The target is the ParE toxin of the type II toxin-antitoxin system parDE, from an unclassified Butyrivibrio.

Target sequence: MNVFEVKATTQAEEQIREIAYHISVTLQAPDAAAAMLDDLDEAFETISKNPERQFLVEEEPWHSEGVRKIKVKNYLVYFWIDIEHAAVQVTGVCYAKRDQKKFLSKMDLH

Starting nanobody, numbered sequentially along its chain: QVQLQESGGGLVQAGGSLRLSCAASGTFGIIRSMGWYRQAPGKERELVAGIASISRTNYADSVKGRFTISRDNAKNTVYLQMNSLKPEDTAVYYCAVRVFDFDSPPPENIYWGQGTQVTVSS

Every structure and binding effect described here is a computer prediction rather than a measurement.

Q: In the starting design, our first template, binder Phe100 rests on target Ile16, Arg17 and Leu37. Binder Phe102 covers target Ala20, Tyr21 and Val25, and its backbone hydrogen-bonds to Arg17. Does Phe100Ile with Phe102Tyr improve predicted affinity?

A: No, predicted affinity is far poorer, and no reliable binding pose emerges. Losing one aromatic ring or adding a hydroxyl to the other may spoil the packing, but the effects cannot be separated.

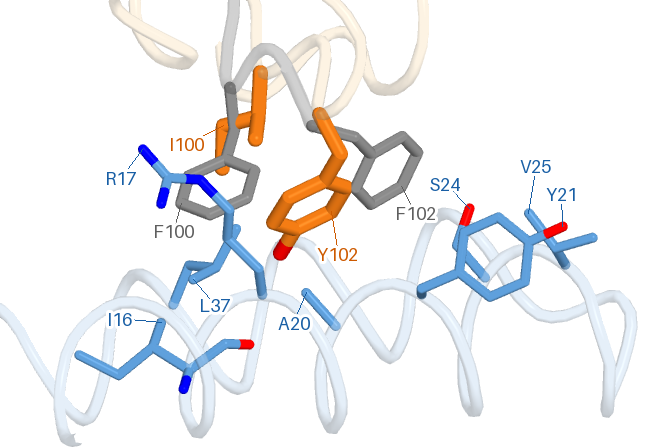
Phe100Ile and Phe102Tyr overlaid on the template's pose near target Ile16, Arg17, Tyr21 and Leu37, with old side chains gray, new ones orange and target residues blue. The close-ups each come from a single predicted structure, whose polar contacts are dashed; the description keeps to bonds found in a majority of the models.

Q: Binder Ile30, in CDR1, lies against target Ala20, Ser24 and Ala34, while Ser53, in CDR2, grazes target Asp31 and Ala34. I need a binder at least as good as the template. Does Ile30Tyr with Ser53Leu clear that bar?

A: No, it is predicted to fall far short, with no trustworthy placement on the target. Both mutations add bulk, so crowding at either site is plausible.

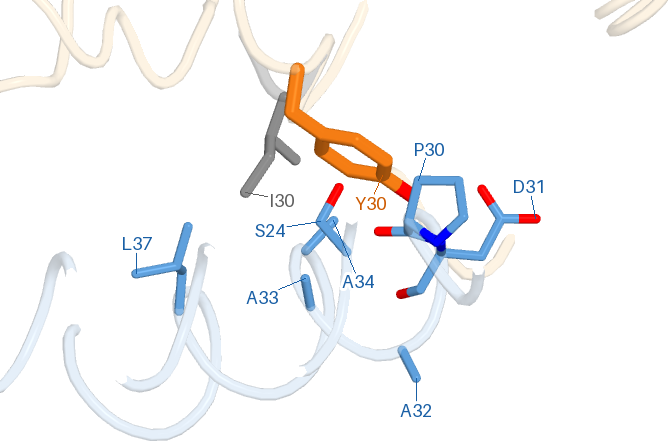
Ile30Tyr overlaid on the template's pose near target Ser24, Ala34 and Leu37.

Q: Phe100Val with Phe102Gln replaces the CDR3 rings that lie along target Ile16 to Val25 and Leu37. Is this variant better, worse or the same as the template?

A: Far worse in the prediction, and its pose is uncertain. A small branched side chain and a polar amide probably cannot replace the nonpolar surface of two phenyl rings.

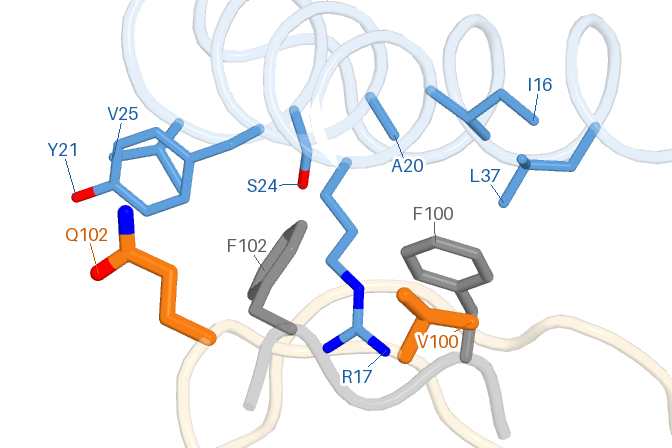
Phe100Val and Phe102Gln beside target Ile16, Arg17, Tyr21 and Leu37.

Q: Binder Ala52, in CDR2, just reaches target Asp38, and Glu108, in CDR3, has no consistent target contact. Does Ala52Thr with Glu108Asn give better affinity than the template has?

A: Yes, predicted affinity is better, and this variant becomes the template. Thr52 still only grazes Asp38 and Asn108 has no stable partner, so contacts do not explain the gain. Removing a negative charge may help against a site rich in acidic residues.

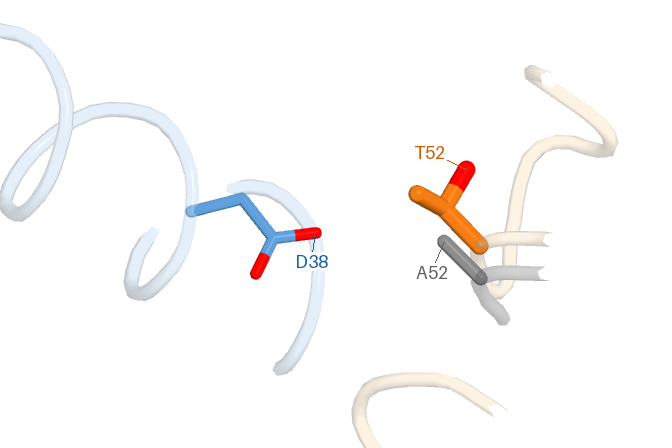
Ala52Thr beside target Asp38.

Q: Binder Phe100 now sits against target Ile16, Arg17, Ala20 and Leu37. Is the Phe100Met variant at least as good as the template?

A: No, its predicted binding falls short. Met100 keeps only Leu37. Binder Phe102 picks up target Ser24, but binder Arg98 loses its salt bridge to target Asp41. Being hydrophobic seems insufficient here, as a flexible chain does not span the patch the way the flat ring does.

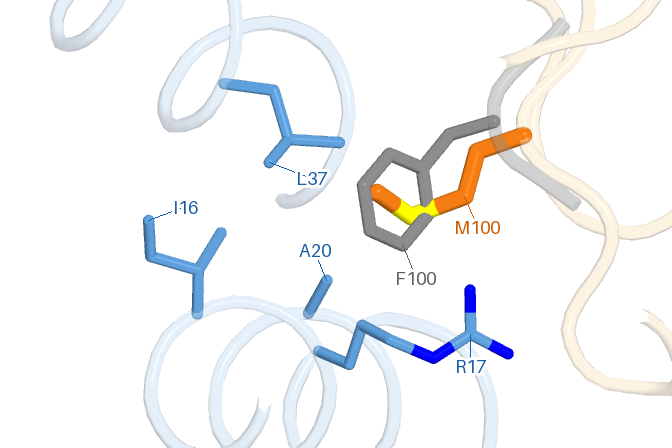
Phe100Met among target Ile16, Arg17, Ala20 and Leu37.

Q: Binder Pro107, in CDR3, leans on target Arg17. Can you tell me whether Pro107Leu binds better, worse or the same as the template?

A: Worse, as modelled. Leu107 makes no lasting contact with the target. Proline restricts the backbone, and may be holding the loop in a useful shape.

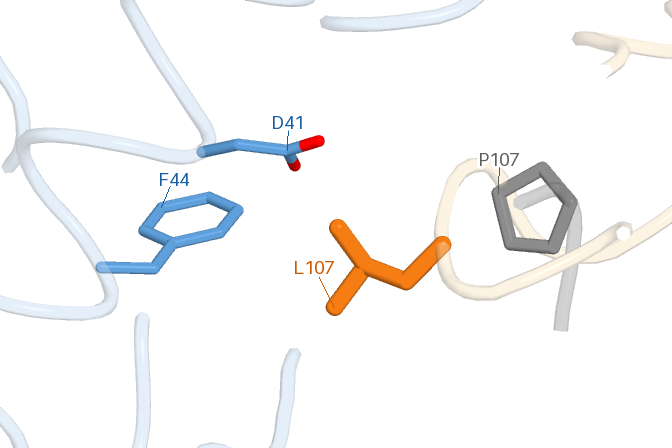
Pro107Leu near target Asp41 and Phe44, with the template overlaid on the variant's pose.

Q: Binder Pro105, in the same loop, brushes target Arg17. Does Pro105Ser improve on the template's affinity?

A: Yes, computed affinity is better, and Ser105 joins the template. It makes only glancing contact with target Glu13 and Arg17, too little to explain the result. A small polar residue may suit these charged neighbours, or let the loop settle more comfortably.

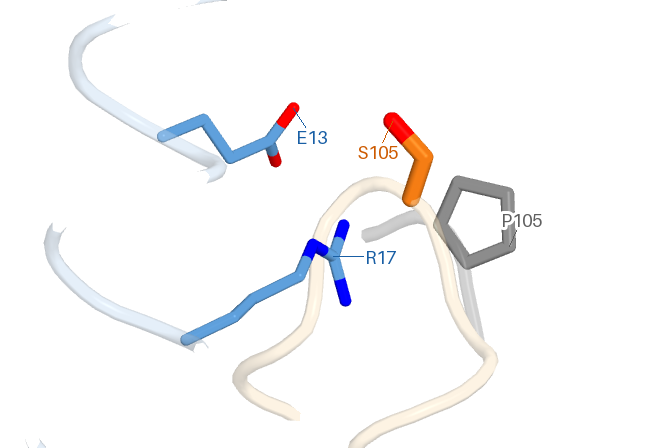
Pro105Ser beside target Glu13 and Arg17.

Q: Binder Arg32, in CDR1, forms salt bridges with target Asp38 and Asp41, and lies against Leu37 while hydrogen-bonding to its backbone. Binder Phe100 covers target Ile16, Arg17, Ala20 and Leu37. Does Arg32Val with Phe100Arg at least match the template?

A: No, it is predicted to fall far short, and no dependable pose is found. Valine cannot form the salt bridges, and Arg100 would bring positive charge near target Arg17. Either could be responsible.

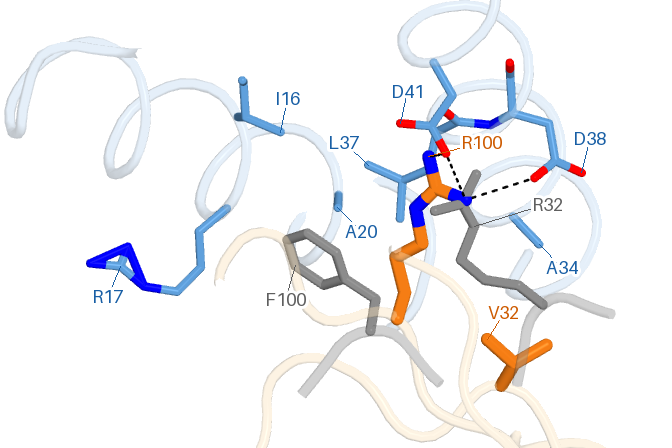
Arg32Val and Phe100Arg with target Arg17, Leu37, Asp38 and Asp41.

Q: Binder Phe28, in CDR1, has no regular target contact, whereas Phe100 spans the patch from target Ile16 to Leu37. Is Phe28Trp with Phe100His better, worse or the same for binding?

A: Far worse, by prediction. His100 retains only Leu37, and binder Ile30 loses target Ala20, although binder Ser53 gains hydrogen bonds to target Ala34 and Asp38. Trp28 still has no partner, so the smaller, more polar ring at 100 is the likelier cause, though it is not tested alone.

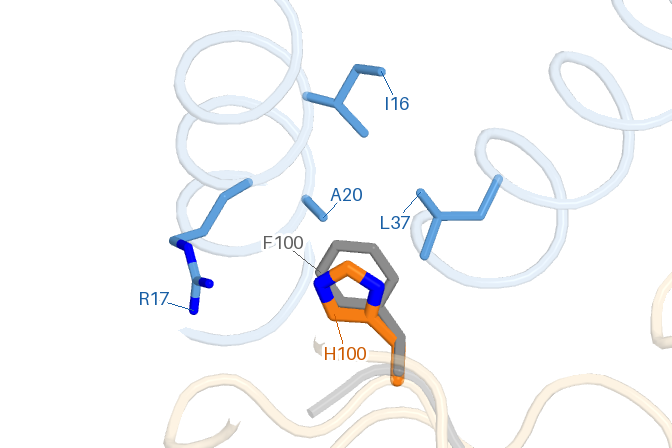
Phe100His among target Ile16, Arg17, Ala20 and Leu37.

Q: Binder Asp103, in CDR3, only skims target Arg17. Does Asp103Glu give better affinity than the template has?

A: No, predicted affinity is about equal, and the template keeps Asp103. Glu103 skims Arg17 too. The charge is unchanged, and the extra reach apparently adds nothing.

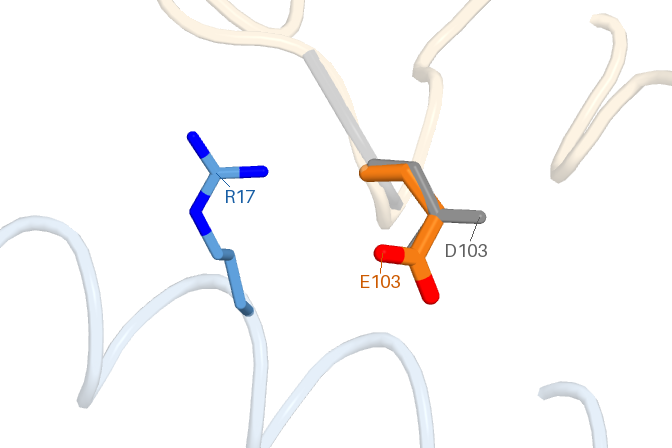
Asp103Glu beside target Arg17.

Q: The backbone of binder Ser104 hydrogen-bonds to target Arg17, and binder Pro107 lightly touches target Glu13 and Arg17. With the template as the bar, does Ser104Gly with Pro107Leu clear it?

A: No, modelled binding falls far short. Gly104 keeps the hydrogen bond, but Leu107 moves to target Phe44 and binder Pro106 meets Glu13. Binder Phe102 loses its bond to Arg17, and binder Ile30 leaves target Ala20 and Ala33. Both mutations free the backbone, which may let CDR3 rearrange.

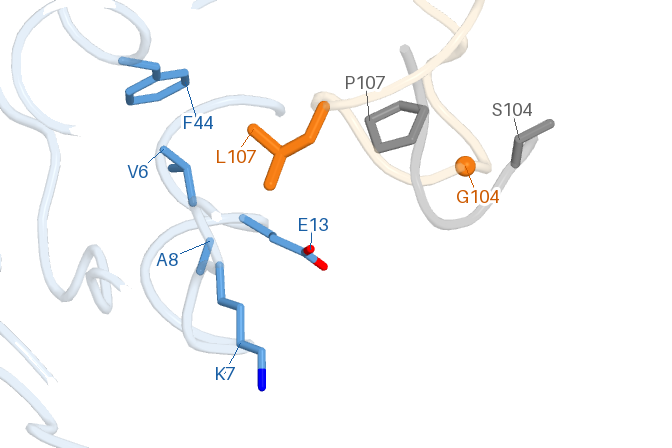
Ser104Gly and Pro107Leu near target Glu13 and Phe44, with the template overlaid on the variant's pose.

Q: Binder Arg32 pairs its charge with target Asp38 and Asp41 and also holds Leu37. Is Arg32His better, worse or the same as the template?

A: Better in predicted binding, so His32 is carried forward. It hydrogen-bonds to both aspartates and nestles against target Ala34, Leu37 and Asp38. Binder Ser33 and Thr52 also engage Asp38, while binder Ile30 trades target Ala20, Ser24 and Ala33 for Leu37. A compact polar ring may allow a closer fit that outweighs the lost salt bridges.

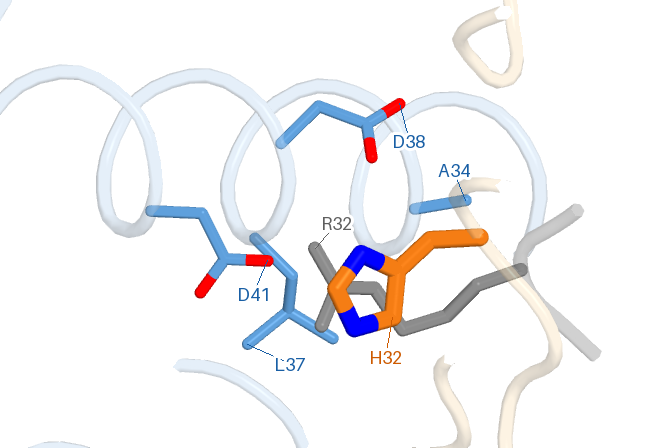
Arg32His among target Ala34, Leu37, Asp38 and Asp41.

Q: Binder Thr52 presses on target Asp38. Binder Ser53 now touches target Ala34 and hydrogen-bonds to Asp38 and the Ala35 backbone. Does Thr52Tyr with Ser53Lys improve affinity?

A: No, expected affinity is far poorer, and the variant cannot be placed reliably. Lysine might seem suited to an acidic surface, but this close-fitting part of CDR2 probably lacks room for one or both larger side chains.

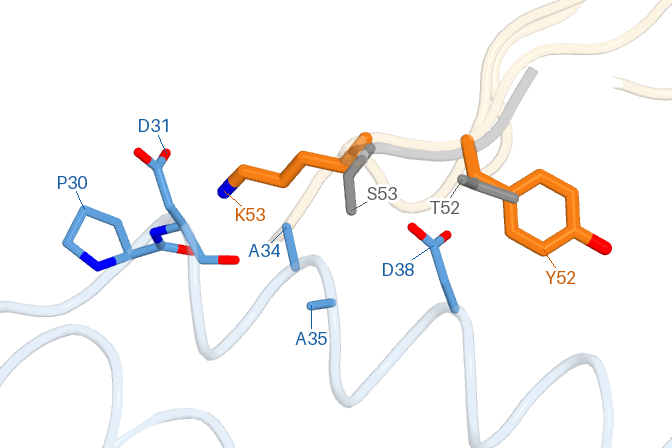
Thr52Tyr and Ser53Lys overlaid on the template's pose near target Ala34, Ala35 and Asp38.

Q: Binder Phe102 lies on target Ala20 and Tyr21, with its backbone bonded to Arg17. I need to match the template or beat it. Does Phe102Ile manage that?

A: No, it falls far short in the prediction. Ile102 keeps the backbone bond and touches Arg17 and Tyr21, but loses Ala20, and binder Phe100 slips off target Ile16. The ring at 102 seems both to cover its own patch and to help seat its neighbour.

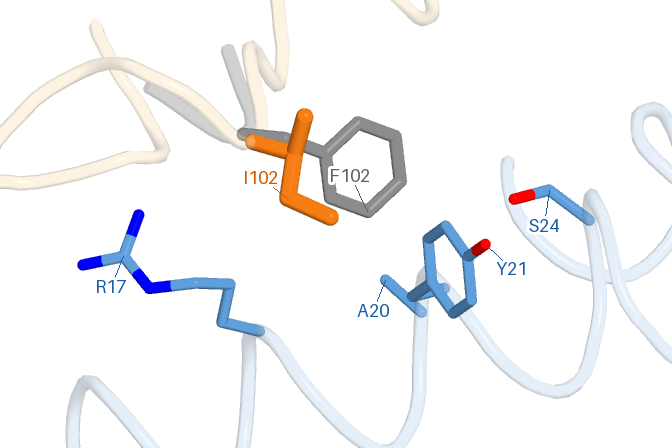
Phe102Ile beside target Arg17, Ala20, Tyr21 and Ser24.

Q: In the present template, binder Pro107 rests against target Glu13 and Arg17. Is Pro107Leu better, worse or the same in this setting?

A: Far worse, as computed. Leu107 touches the same residues, so the contacts offer no explanation. As before, the loss of proline's backbone constraint is a plausible cause.

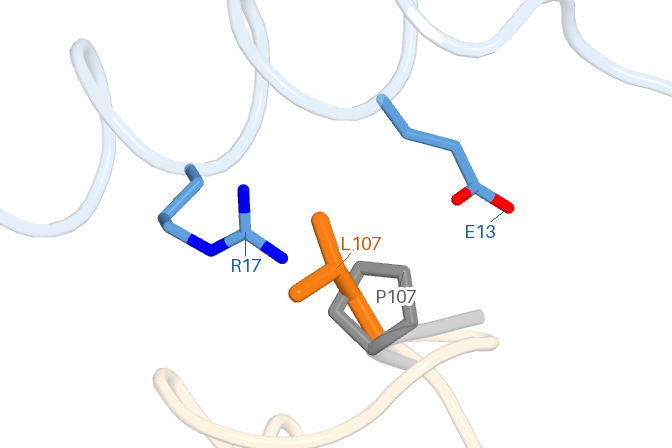
Pro107Leu beside target Glu13 and Arg17.

Q: Binder His32 fits against target Ala34, Leu37 and Asp38, and hydrogen-bonds to Asp38 and Asp41. Does His32Asn give better affinity than the template has?

A: No, modelled affinity is far poorer. Asn32 still bonds to both aspartates but no longer packs against Asp38. Hydrogen bonds from binder Ser33 to Asp38 and binder Asn108 to Asp41 also disappear. Histidine's shape therefore seems to matter along with its polar atoms.

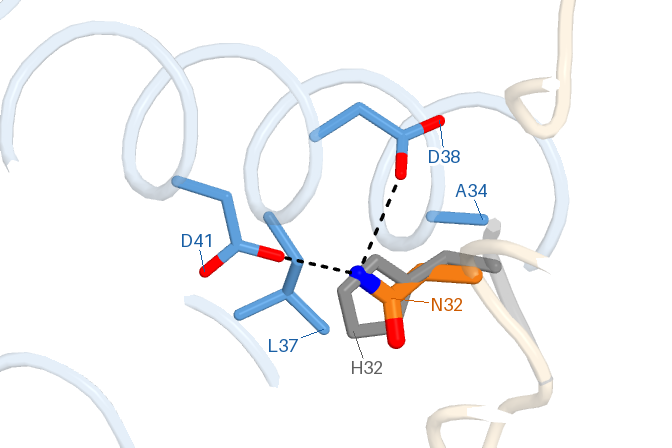
His32Asn among target Ala34, Leu37, Asp38 and Asp41.

Q: Binder Ile54, in CDR2, grazes target Ala35 and Asp38, and Asp101, in CDR3, grazes target Arg17. Is Ile54Thr with Asp101Asn at least as good as the template?

A: Yes, it is predicted to surpass it, and both mutations are kept. The new residues make the same faint contacts, while binder Arg56 gains a salt bridge to target Asp39. That bridge, a more polar residue at 54 or the loss of a negative charge could each help, so neither mutation can take the credit alone.

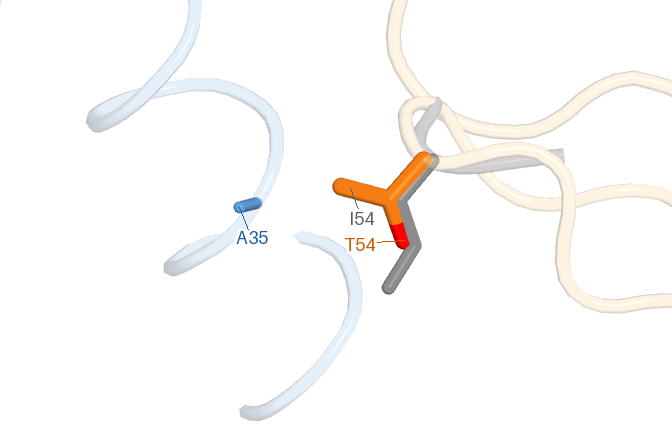
Ile54Thr beside target Ala35.

Q: Binder Thr52 meets target Asp38, and binder Phe100 still covers target Ile16, Arg17, Ala20 and Leu37. Is Thr52Arg with Phe100Tyr better, worse or the same as the template?

A: Far worse in predicted binding. Arg52 keeps Asp38 and adds a salt bridge to target Glu42, but Tyr100 loses Ala20. Binder Ser33 loses its bond to Asp38, and binder Ser105 and Pro107 let go of target Glu13. Either the long arginine or the added hydroxyl may push the loops out of place.

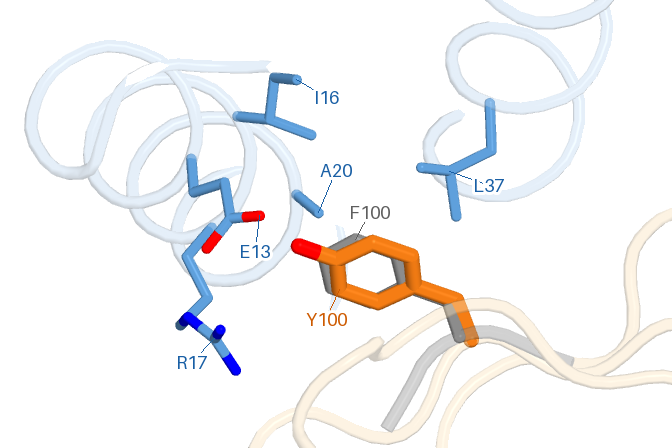
Phe100Tyr with target Glu13, Ile16, Arg17, Ala20 and Leu37.

Q: Phe100Val, on its own, replaces the binder ring that touches target Ile16, Arg17, Ala20 and Leu37. Does it improve on the template's affinity?

A: No, predicted affinity is far poorer. Val100 reaches only Leu37. Binder Phe102 gains target Ser24 and Val25, but binder Ser104 and Ser105 lose their hydrogen bonds to target Arg17 and Glu13, and binder His32 stops packing against target Asp38. Valine is probably too small to fill the space and keep the loop seated.

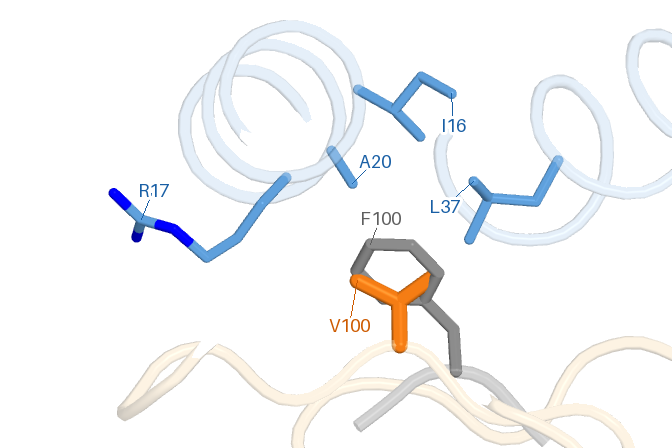
Phe100Val among target Ile16, Arg17, Ala20 and Leu37.

The best design carries Arg32His, Ala52Thr, Ile54Thr, Asp101Asn, Pro105Ser and Glu108Asn. It is predicted to bind far better than the starting nanobody, and its interface is modelled with confidence.

Final sequence: QVQLQESGGGLVQAGGSLRLSCAASGTFGIIHSMGWYRQAPGKERELVAGITSTSRTNYADSVKGRFTISRDNAKNTVYLQMNSLKPEDTAVYYCAVRVFNFDSSPPNNIYWGQGTQVTVSS

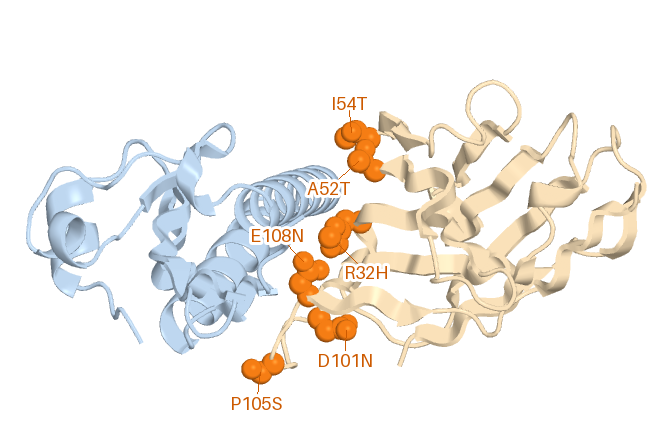
The final complex, with the target pale blue, the binder pale orange and side chains that differ from the start as orange spheres.

Against this target, the predictions favor phenylalanine at binder position 100, over target Ile16, Arg17, Ala20 and Leu37, and at 102, over target Ala20 and Tyr21. They also favor proline at 107 and serine at 105, which hold CDR3 beside target Glu13, while the backbones of binder residues 102 and 104 bond to target Arg17.

Along the target's acidic helix, they favor histidine at binder position 32, where it both packs and hydrogen-bonds, and small polar residues at 52 to 54. Binder Ile30 covers target Ala34 and Leu37, and binder Ser33 and Ser53 bond to target Asp38. Binder Arg56 pairs with target Asp39 and Glu42, and binder Arg98 and Asn108 engage target Asp41. Neutral amides at binder positions 101 and 108 appear in improved variants, though each arrives with another mutation.

The predictions argue against replacing Phe100, Phe102 or Pro107, or shrinking His32 to asparagine. Less certainly, since these changes come only in pairs, they also argue against bulkier side chains at binder positions 30, 52 and 53.